# Nanobody design against the PDZ domain of PDZ and LIM domain protein 3

The target is the PDZ domain of human PDZ and LIM domain protein 3.

Target sequence: MPQTVILPGPAPWGFRLSGGIDFNQPLVITRITPGSKAAAANLCPGDVILAIDGFGTESMTHADAQDRIKAAAHQLCLKIDRGE

Starting nanobody, numbered sequentially along the chain: QVQLQESGGGLVQAGGSLTLSCAVSGLISSIFITGWFRQAPGKEREFVAAITGLDGRTYYTDSVKGRFTISRDNAKNTVFLQMNSLKPEDTAVYYCAAGEDSPDDDYVSAEFYDYWGQGTQVTVSS

Structure prediction before any mutation:
């Protein structure tokens, strides 16, 4: 079931992602930096990002997603699906 | 498996130009950030330039701005570093590196990059 994860600002967040509509692939977290905000929030490799700060990701290119995450300042809110 | 192969190094006179190439194999997508680092004898490896995956944004260390240009040929999975107005201080082994794209803008750190080439020597004589 989808979950909402909130990372306190500011960057760095400590995760990397792949995918986007330009790759015909979902946005997926691929790496979590140990000791980071993402690690403390229990984000995991394989988590699918469904929304970034309330904006759904179905129509985002990879670059759109990166730009939205970079725009986050005081916090970053991710809706994720851990495909269990 | 991602592999990187640099070429184009050599000896050049100060004020001259060289173009370095980095052939990238094993990548299935273009989401990798590719960077150039250099290491002079007795010094730590230092960041030179990077180009981001899909959007092609470029970043340069201050000492090379206006002289070096990083670019990419997506059709050939090759990244180039055009080095103009070379100075003796640019003498180093130049390494190509690749890492997955990140929103944290940490591509200036060597620890960001997972894949490294063998290096190519650039020597600038006075």

All structures and outcomes here are predictions from a structural model, plausible but untested by experiment.

## CDR3 and neighbouring loops along the target's groove

The first variant changes the binder's S to Y at position 29 in CDR1 and S to Y at position 102 in CDR3. S29 has no steady partner, while S102 rests against target R16. It ranks far worse than the starting design, which remains the parent, the best design so far. The model cannot place it reliably; a ring may be too large at 102.

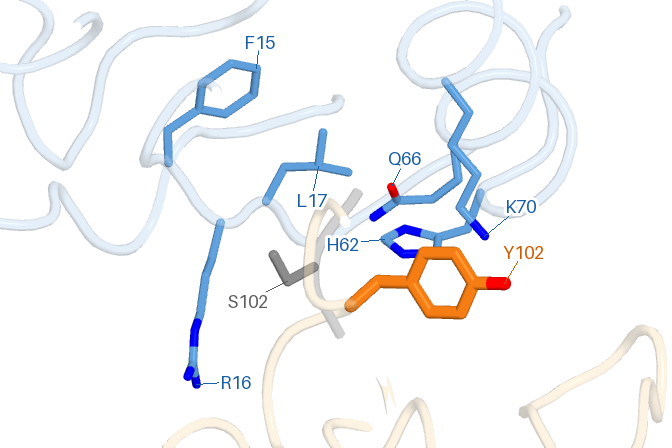
S to Y at position 102 near target R16 and L17, with the old side chain gray, the new one orange and target residues blue. Throughout, dashed lines are the polar contacts of just the one model drawn; the discussion ignores those that don't recur across predictions.

The next pairs D to L at position 101 with S to E at position 102, both in CDR3. D101 grazes target R16, L17, H62 and Q66, and S102 meets R16. This ranks far worse and has no dependable pose. An acid at 102 apparently cannot make up for the one removed at 101.

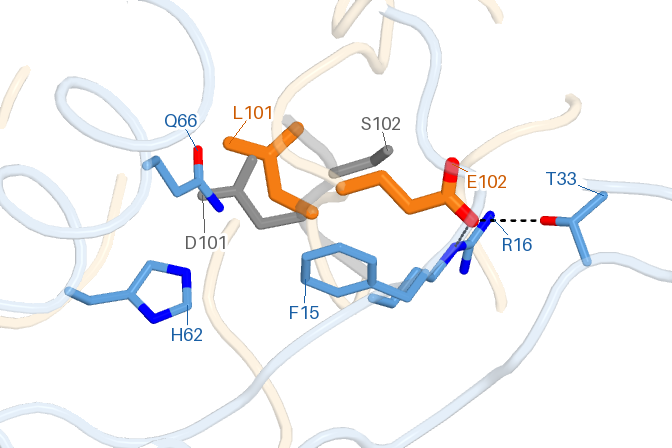
D to L at position 101 and S to E at position 102, with target R16, H62 and Q66.

L to Y at position 54 in CDR2 comes with P to Y at position 103 in CDR3. L54 lies against target F23, and P103 against target L17, Q66 and I69. The variant ranks worse, with its placement uncertain. Proline's compact, rigid ring may suit the space between the target's strand and helix.

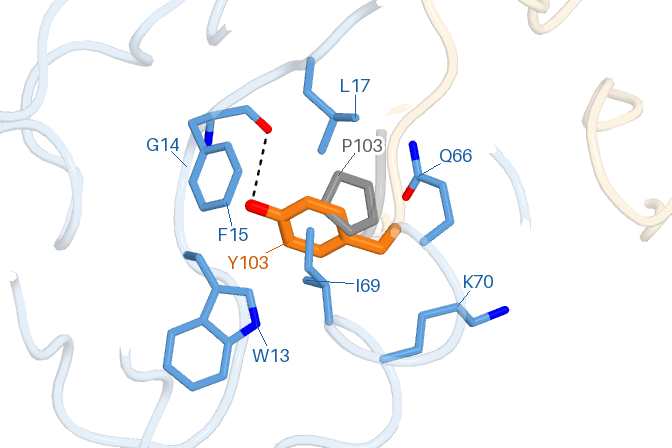
P to Y at position 103, with target L17, Q66 and I69.

R to N at position 57 in CDR2 accompanies G to W at position 99 in CDR3. R57 forms a salt bridge with target D67 near the like-charged K70, and G99 brushes target R16. The pair ranks far worse. No clear pose emerges, so lost charge and added bulk are both possible causes.

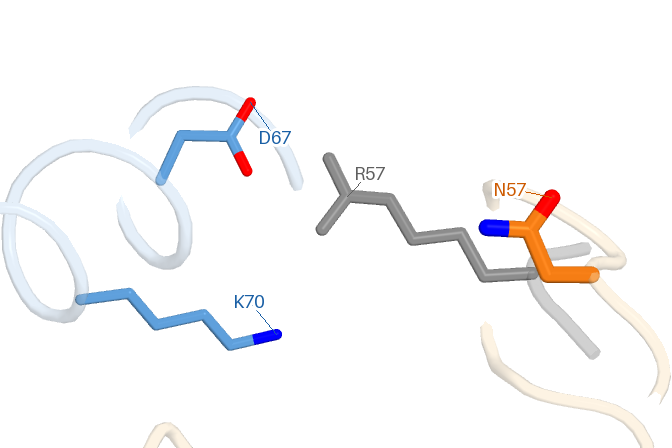
R to N at position 57, with target D67 and K70.

Another variant makes S to R at position 30 in CDR1 and P to R at position 103. S30 only skims target F23, whereas P103 sits against target L17, Q66 and I69. It ranks worse and lacks a settled pose. A long, charged side chain may be a poor substitute for proline.

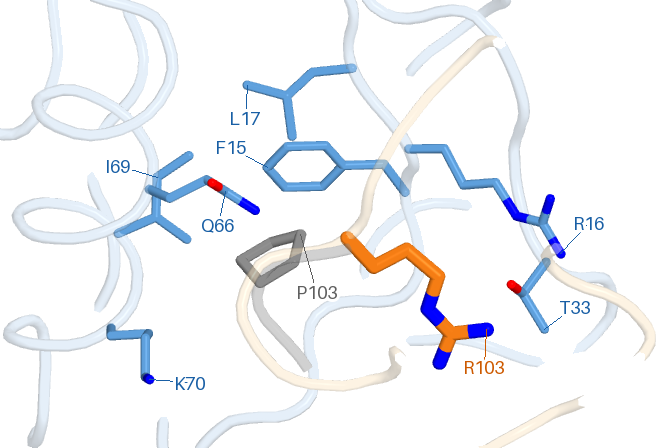
P to R at position 103, with target L17, I69 and K70.

D to W at position 101 and P to Y at position 103 replace residues that both reach target L17 and Q66, D101 only lightly. The result ranks far worse. Its contacts are unresolved, but two aromatic side chains could crowd the groove.

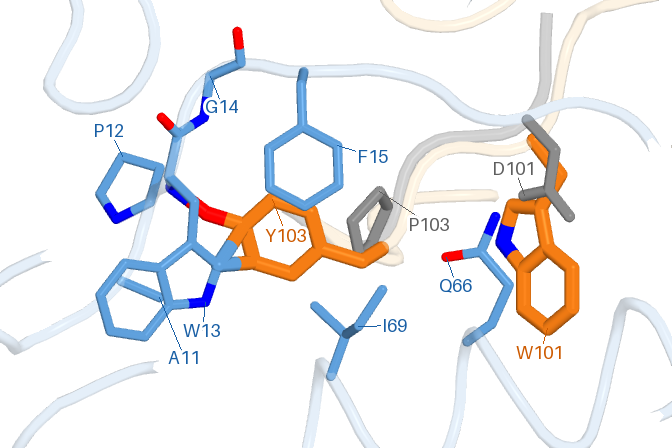
D to W at position 101 and P to Y at position 103, with target W13, F15 and I69.

G to K at position 99 is combined with D to G at position 114, also in CDR3. G99 lightly meets target R16, and D114 forms a salt bridge with target R31. This ranks far worse, without a reliable structure. Removing an acid and adding a base near two target arginines is probably unfavorable.

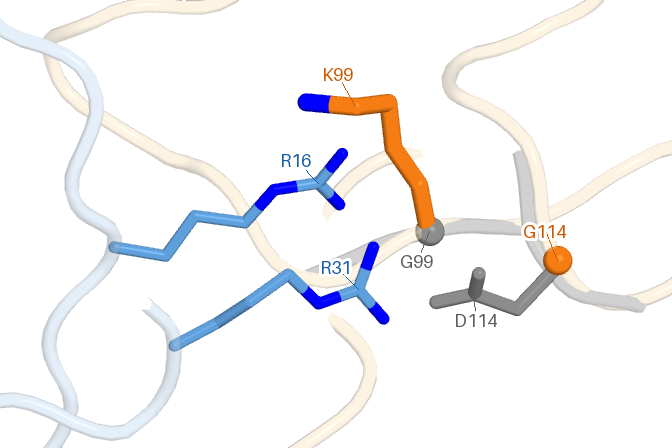
G to K at position 99 and D to G at position 114, laid onto the parent's pose, with target R16 and R31.

D to Y at position 101 and S to T at position 102 alter two neighbours of target R16, which D101 grazes and S102 leans on. The variant ranks far worse and cannot be placed with confidence. Lost charge or extra bulk could be responsible.

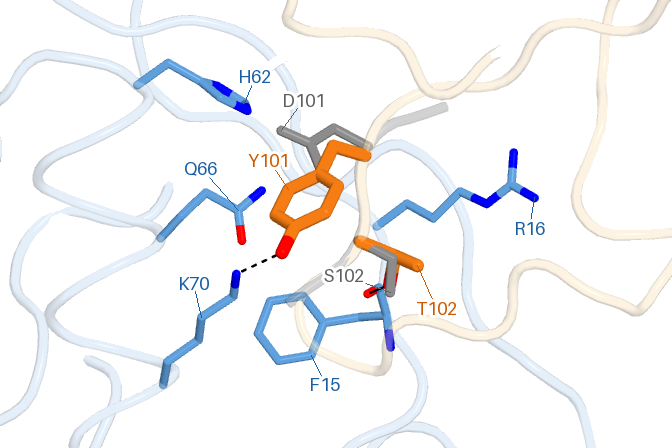
D to Y at position 101 and S to T at position 102, with target R16, H62 and Q66.

Next come S to I at position 30, at the edge of target F23, and P to N at position 103, against target L17, Q66 and I69. Together they rank far worse. The pose is unclear, though asparagine plausibly gives up both stiffness and nonpolar contact.

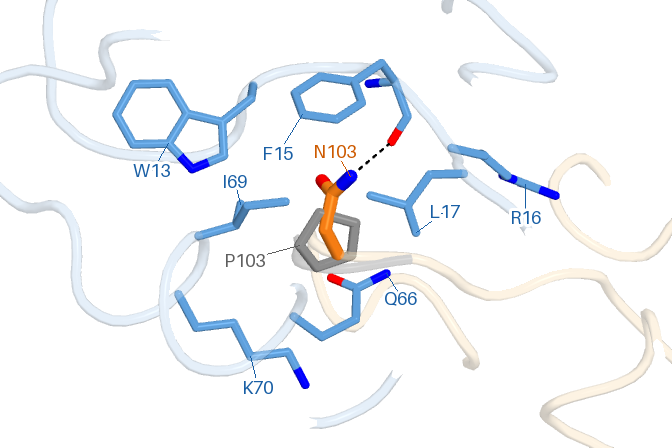
P to N at position 103, with target L17, Q66 and I69.

## CDR1 and the CDR3 tip beside target residues 12 to 19

D to K at position 101 is paired with D to N at position 104. D101 brushes target R16, while D104 lies against target P12 and W13 and hydrogen bonds to the backbone of W13 and G14. The variant ranks far worse and has no trustworthy pose. A much less acidic loop may suit the surroundings of R16 poorly.

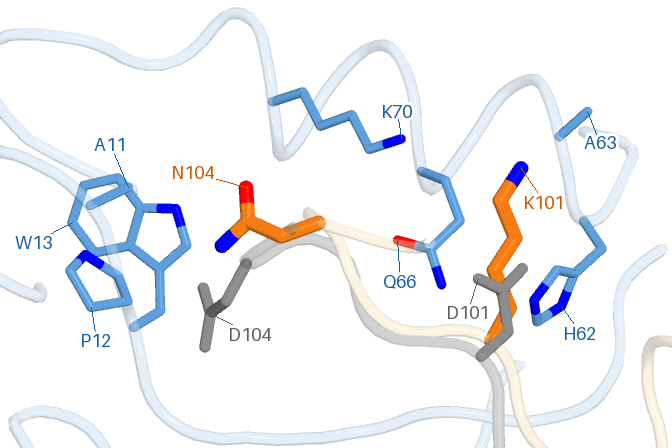
D to K at position 101 and D to N at position 104, with target P12, W13 and Q66.

D to G at position 101 and S to I at position 102 remove the side chain grazing target R16 and enlarge the one resting on it. This ranks far worse. With no firm placement, a looser loop and the loss of polar groups are only possible explanations.

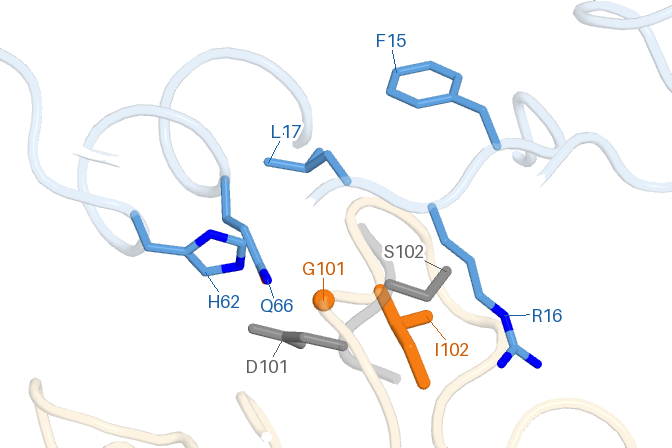
D to G at position 101 and S to I at position 102, with target R16, L17 and H62.

S to Y at position 29, which has no steady contact, joins P to D at position 103, which touches target L17, Q66 and I69. The combination ranks far worse, its pose undetermined. A charge beside leucine and isoleucine could be costly.

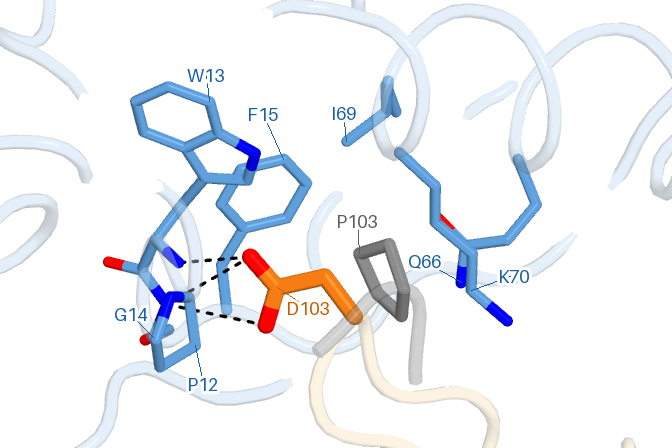
P to D at position 103, with target F15, Q66 and I69.

S to E at position 102 and P to H at position 103 replace the residues lying against target R16 and against L17, Q66 and I69, respectively. The variant ranks far worse and yields no dependable contacts. This stretch may need small side chains.

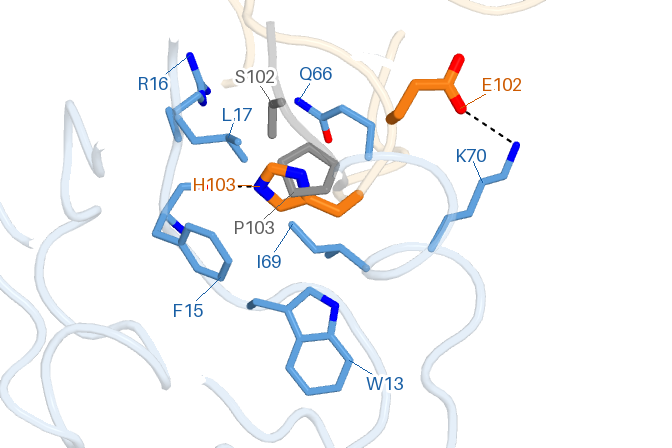
S to E at position 102 and P to H at position 103, with target R16, L17 and I69.

F to H at position 32 in CDR1 comes with D to N at position 104. F32 has no steady partner, and D104 hydrogen bonds to the target backbone at W13 and G14. This variant ranks better and becomes the parent.

The pose shifts. H32 settles against target S18, F23 and H62, displacing binder I31 from those contacts, and hydrogen bonds to the backbone of target G19. N104 touches target I69 and pairs backbone to backbone with target F15. Binder L54 gains packing and a backbone hydrogen bond with target D22, although binder D55 now also lies near that acid. Histidine may help by combining a ring with a polar group, and neutral asparagine may sit more easily beside I69. Neither edit is isolated, and N104 earlier ranks far worse alongside K101.

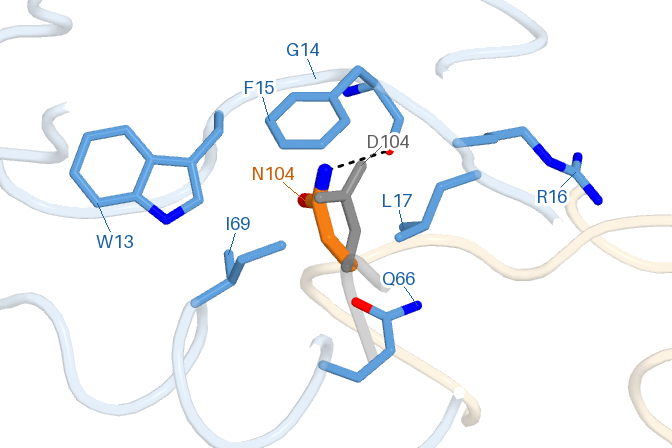
D to N at position 104, with the old binder laid onto the new pose beside target W13, F15 and I69.

## CDR2 and CDR3 around the target's helices

On this parent, CDR2 receives T to L at position 52 and G to N at position 53. T52 just reaches target A63, and G53 skims target D22 and F23. The variant ranks worse, so neither edit is kept.

L52 and binder D55 now rest on A63, while N53 only brushes F23. Binder L54 loses its backbone hydrogen bond to D22, and D55 loses its hydrogen bond to target T61. These losses may outweigh the added packing and the relief of repulsion between D55 and D22.

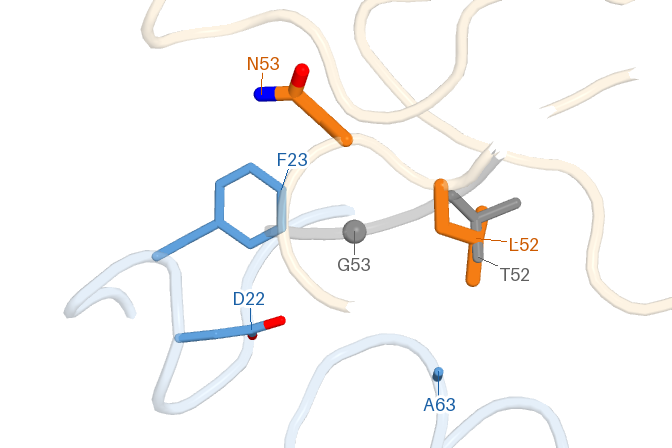
T to L at position 52 and G to N at position 53, with target D22, F23 and A63.

D to P at position 101 is tried with N to D at position 104. In the parent's pose, D101 forms salt bridges with target R16 and R31 and hydrogen bonds to target T30, while N104 meets target F15 and I69. The pair ranks worse, and the parent stays.

CDR3 returns to contacts resembling the starting ones: P101 only grazes the target, and D104 again bonds to the backbone of target W13 and G14. Binder E100 picks up target T30, but binder S102 loses its backbone pairing with target L17. The lost salt bridges and backbone pairing probably contribute.

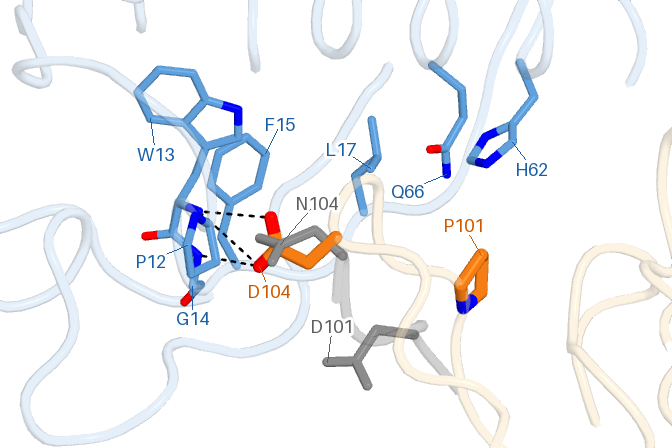
D to P at position 101 and N to D at position 104, with the old binder laid onto the new pose beside target W13, G14 and L17.

T to I at position 52 accompanies L to R at position 54. T52 lightly touches target A63, and L54 lies against target D22 and F23 with a backbone hydrogen bond to D22. The variant ranks far better and becomes the parent.

I52 packs against target H62, R54 keeps leucine's contacts, and binder Y59 gains a hydrogen bond to target D67. Isoleucine retains threonine's branching near the backbone, which may fit better than the leucine tried at 52. Arginine may offset the negative charge of target D22 and binder D55, although no salt bridge appears. The two contributions cannot be separated.

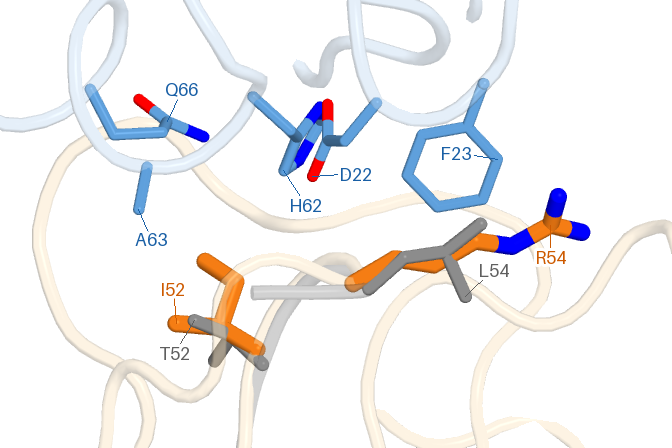
T to I at position 52 and L to R at position 54, with target D22, F23 and H62.

## The whole interface

The best design ranks far better than the start and has a confidently predicted interface. It carries F to H at position 32, T to I at position 52, L to R at position 54 and D to N at position 104.

Final sequence: QVQLQESGGGLVQAGGSLTLSCAVSGLISSIHITGWFRQAPGKEREFVAAIIGRDGRTYYTDSVKGRFTISRDNAKNTVFLQMNSLKPEDTAVYYCAAGEDSPNDDYVSAEFYDYWGQGTQVTVSS

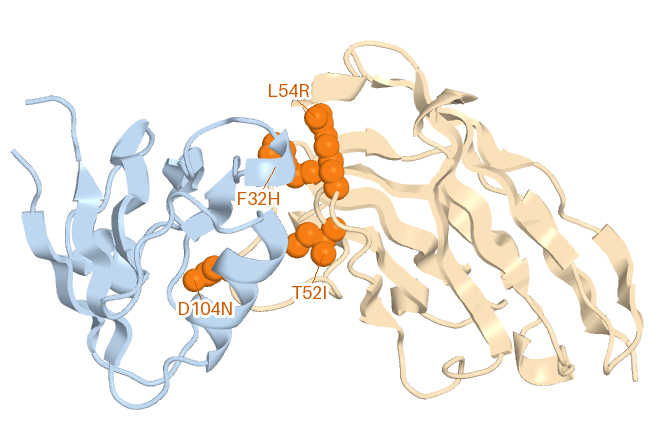
The final complex, with the target pale blue, the binder pale orange and side chains that differ from the start as orange spheres.

In CDR3, the predictions favor acids at 101 and 114 facing target R16 and R31. They also favor the compact S102, P103 and neutral N104, whose backbone hydrogen bonds reach target L17, Q66 and F15, respectively. In CDR1, they favor a polar ring at 32 against target S18, F23 and H62. In CDR2, the preferred combination has a branched nonpolar residue at 52 on target H62, glycine at 53, and arginines at 54 and 57 near the target's acidic D22, D64 and D67.

The predictions argue against bulky replacements at binder positions 99 and 101 to 103, and against removing the charges at 57, 101 or 114. Because every variant carries two edits, these preferences are firmer for combinations than for single residues.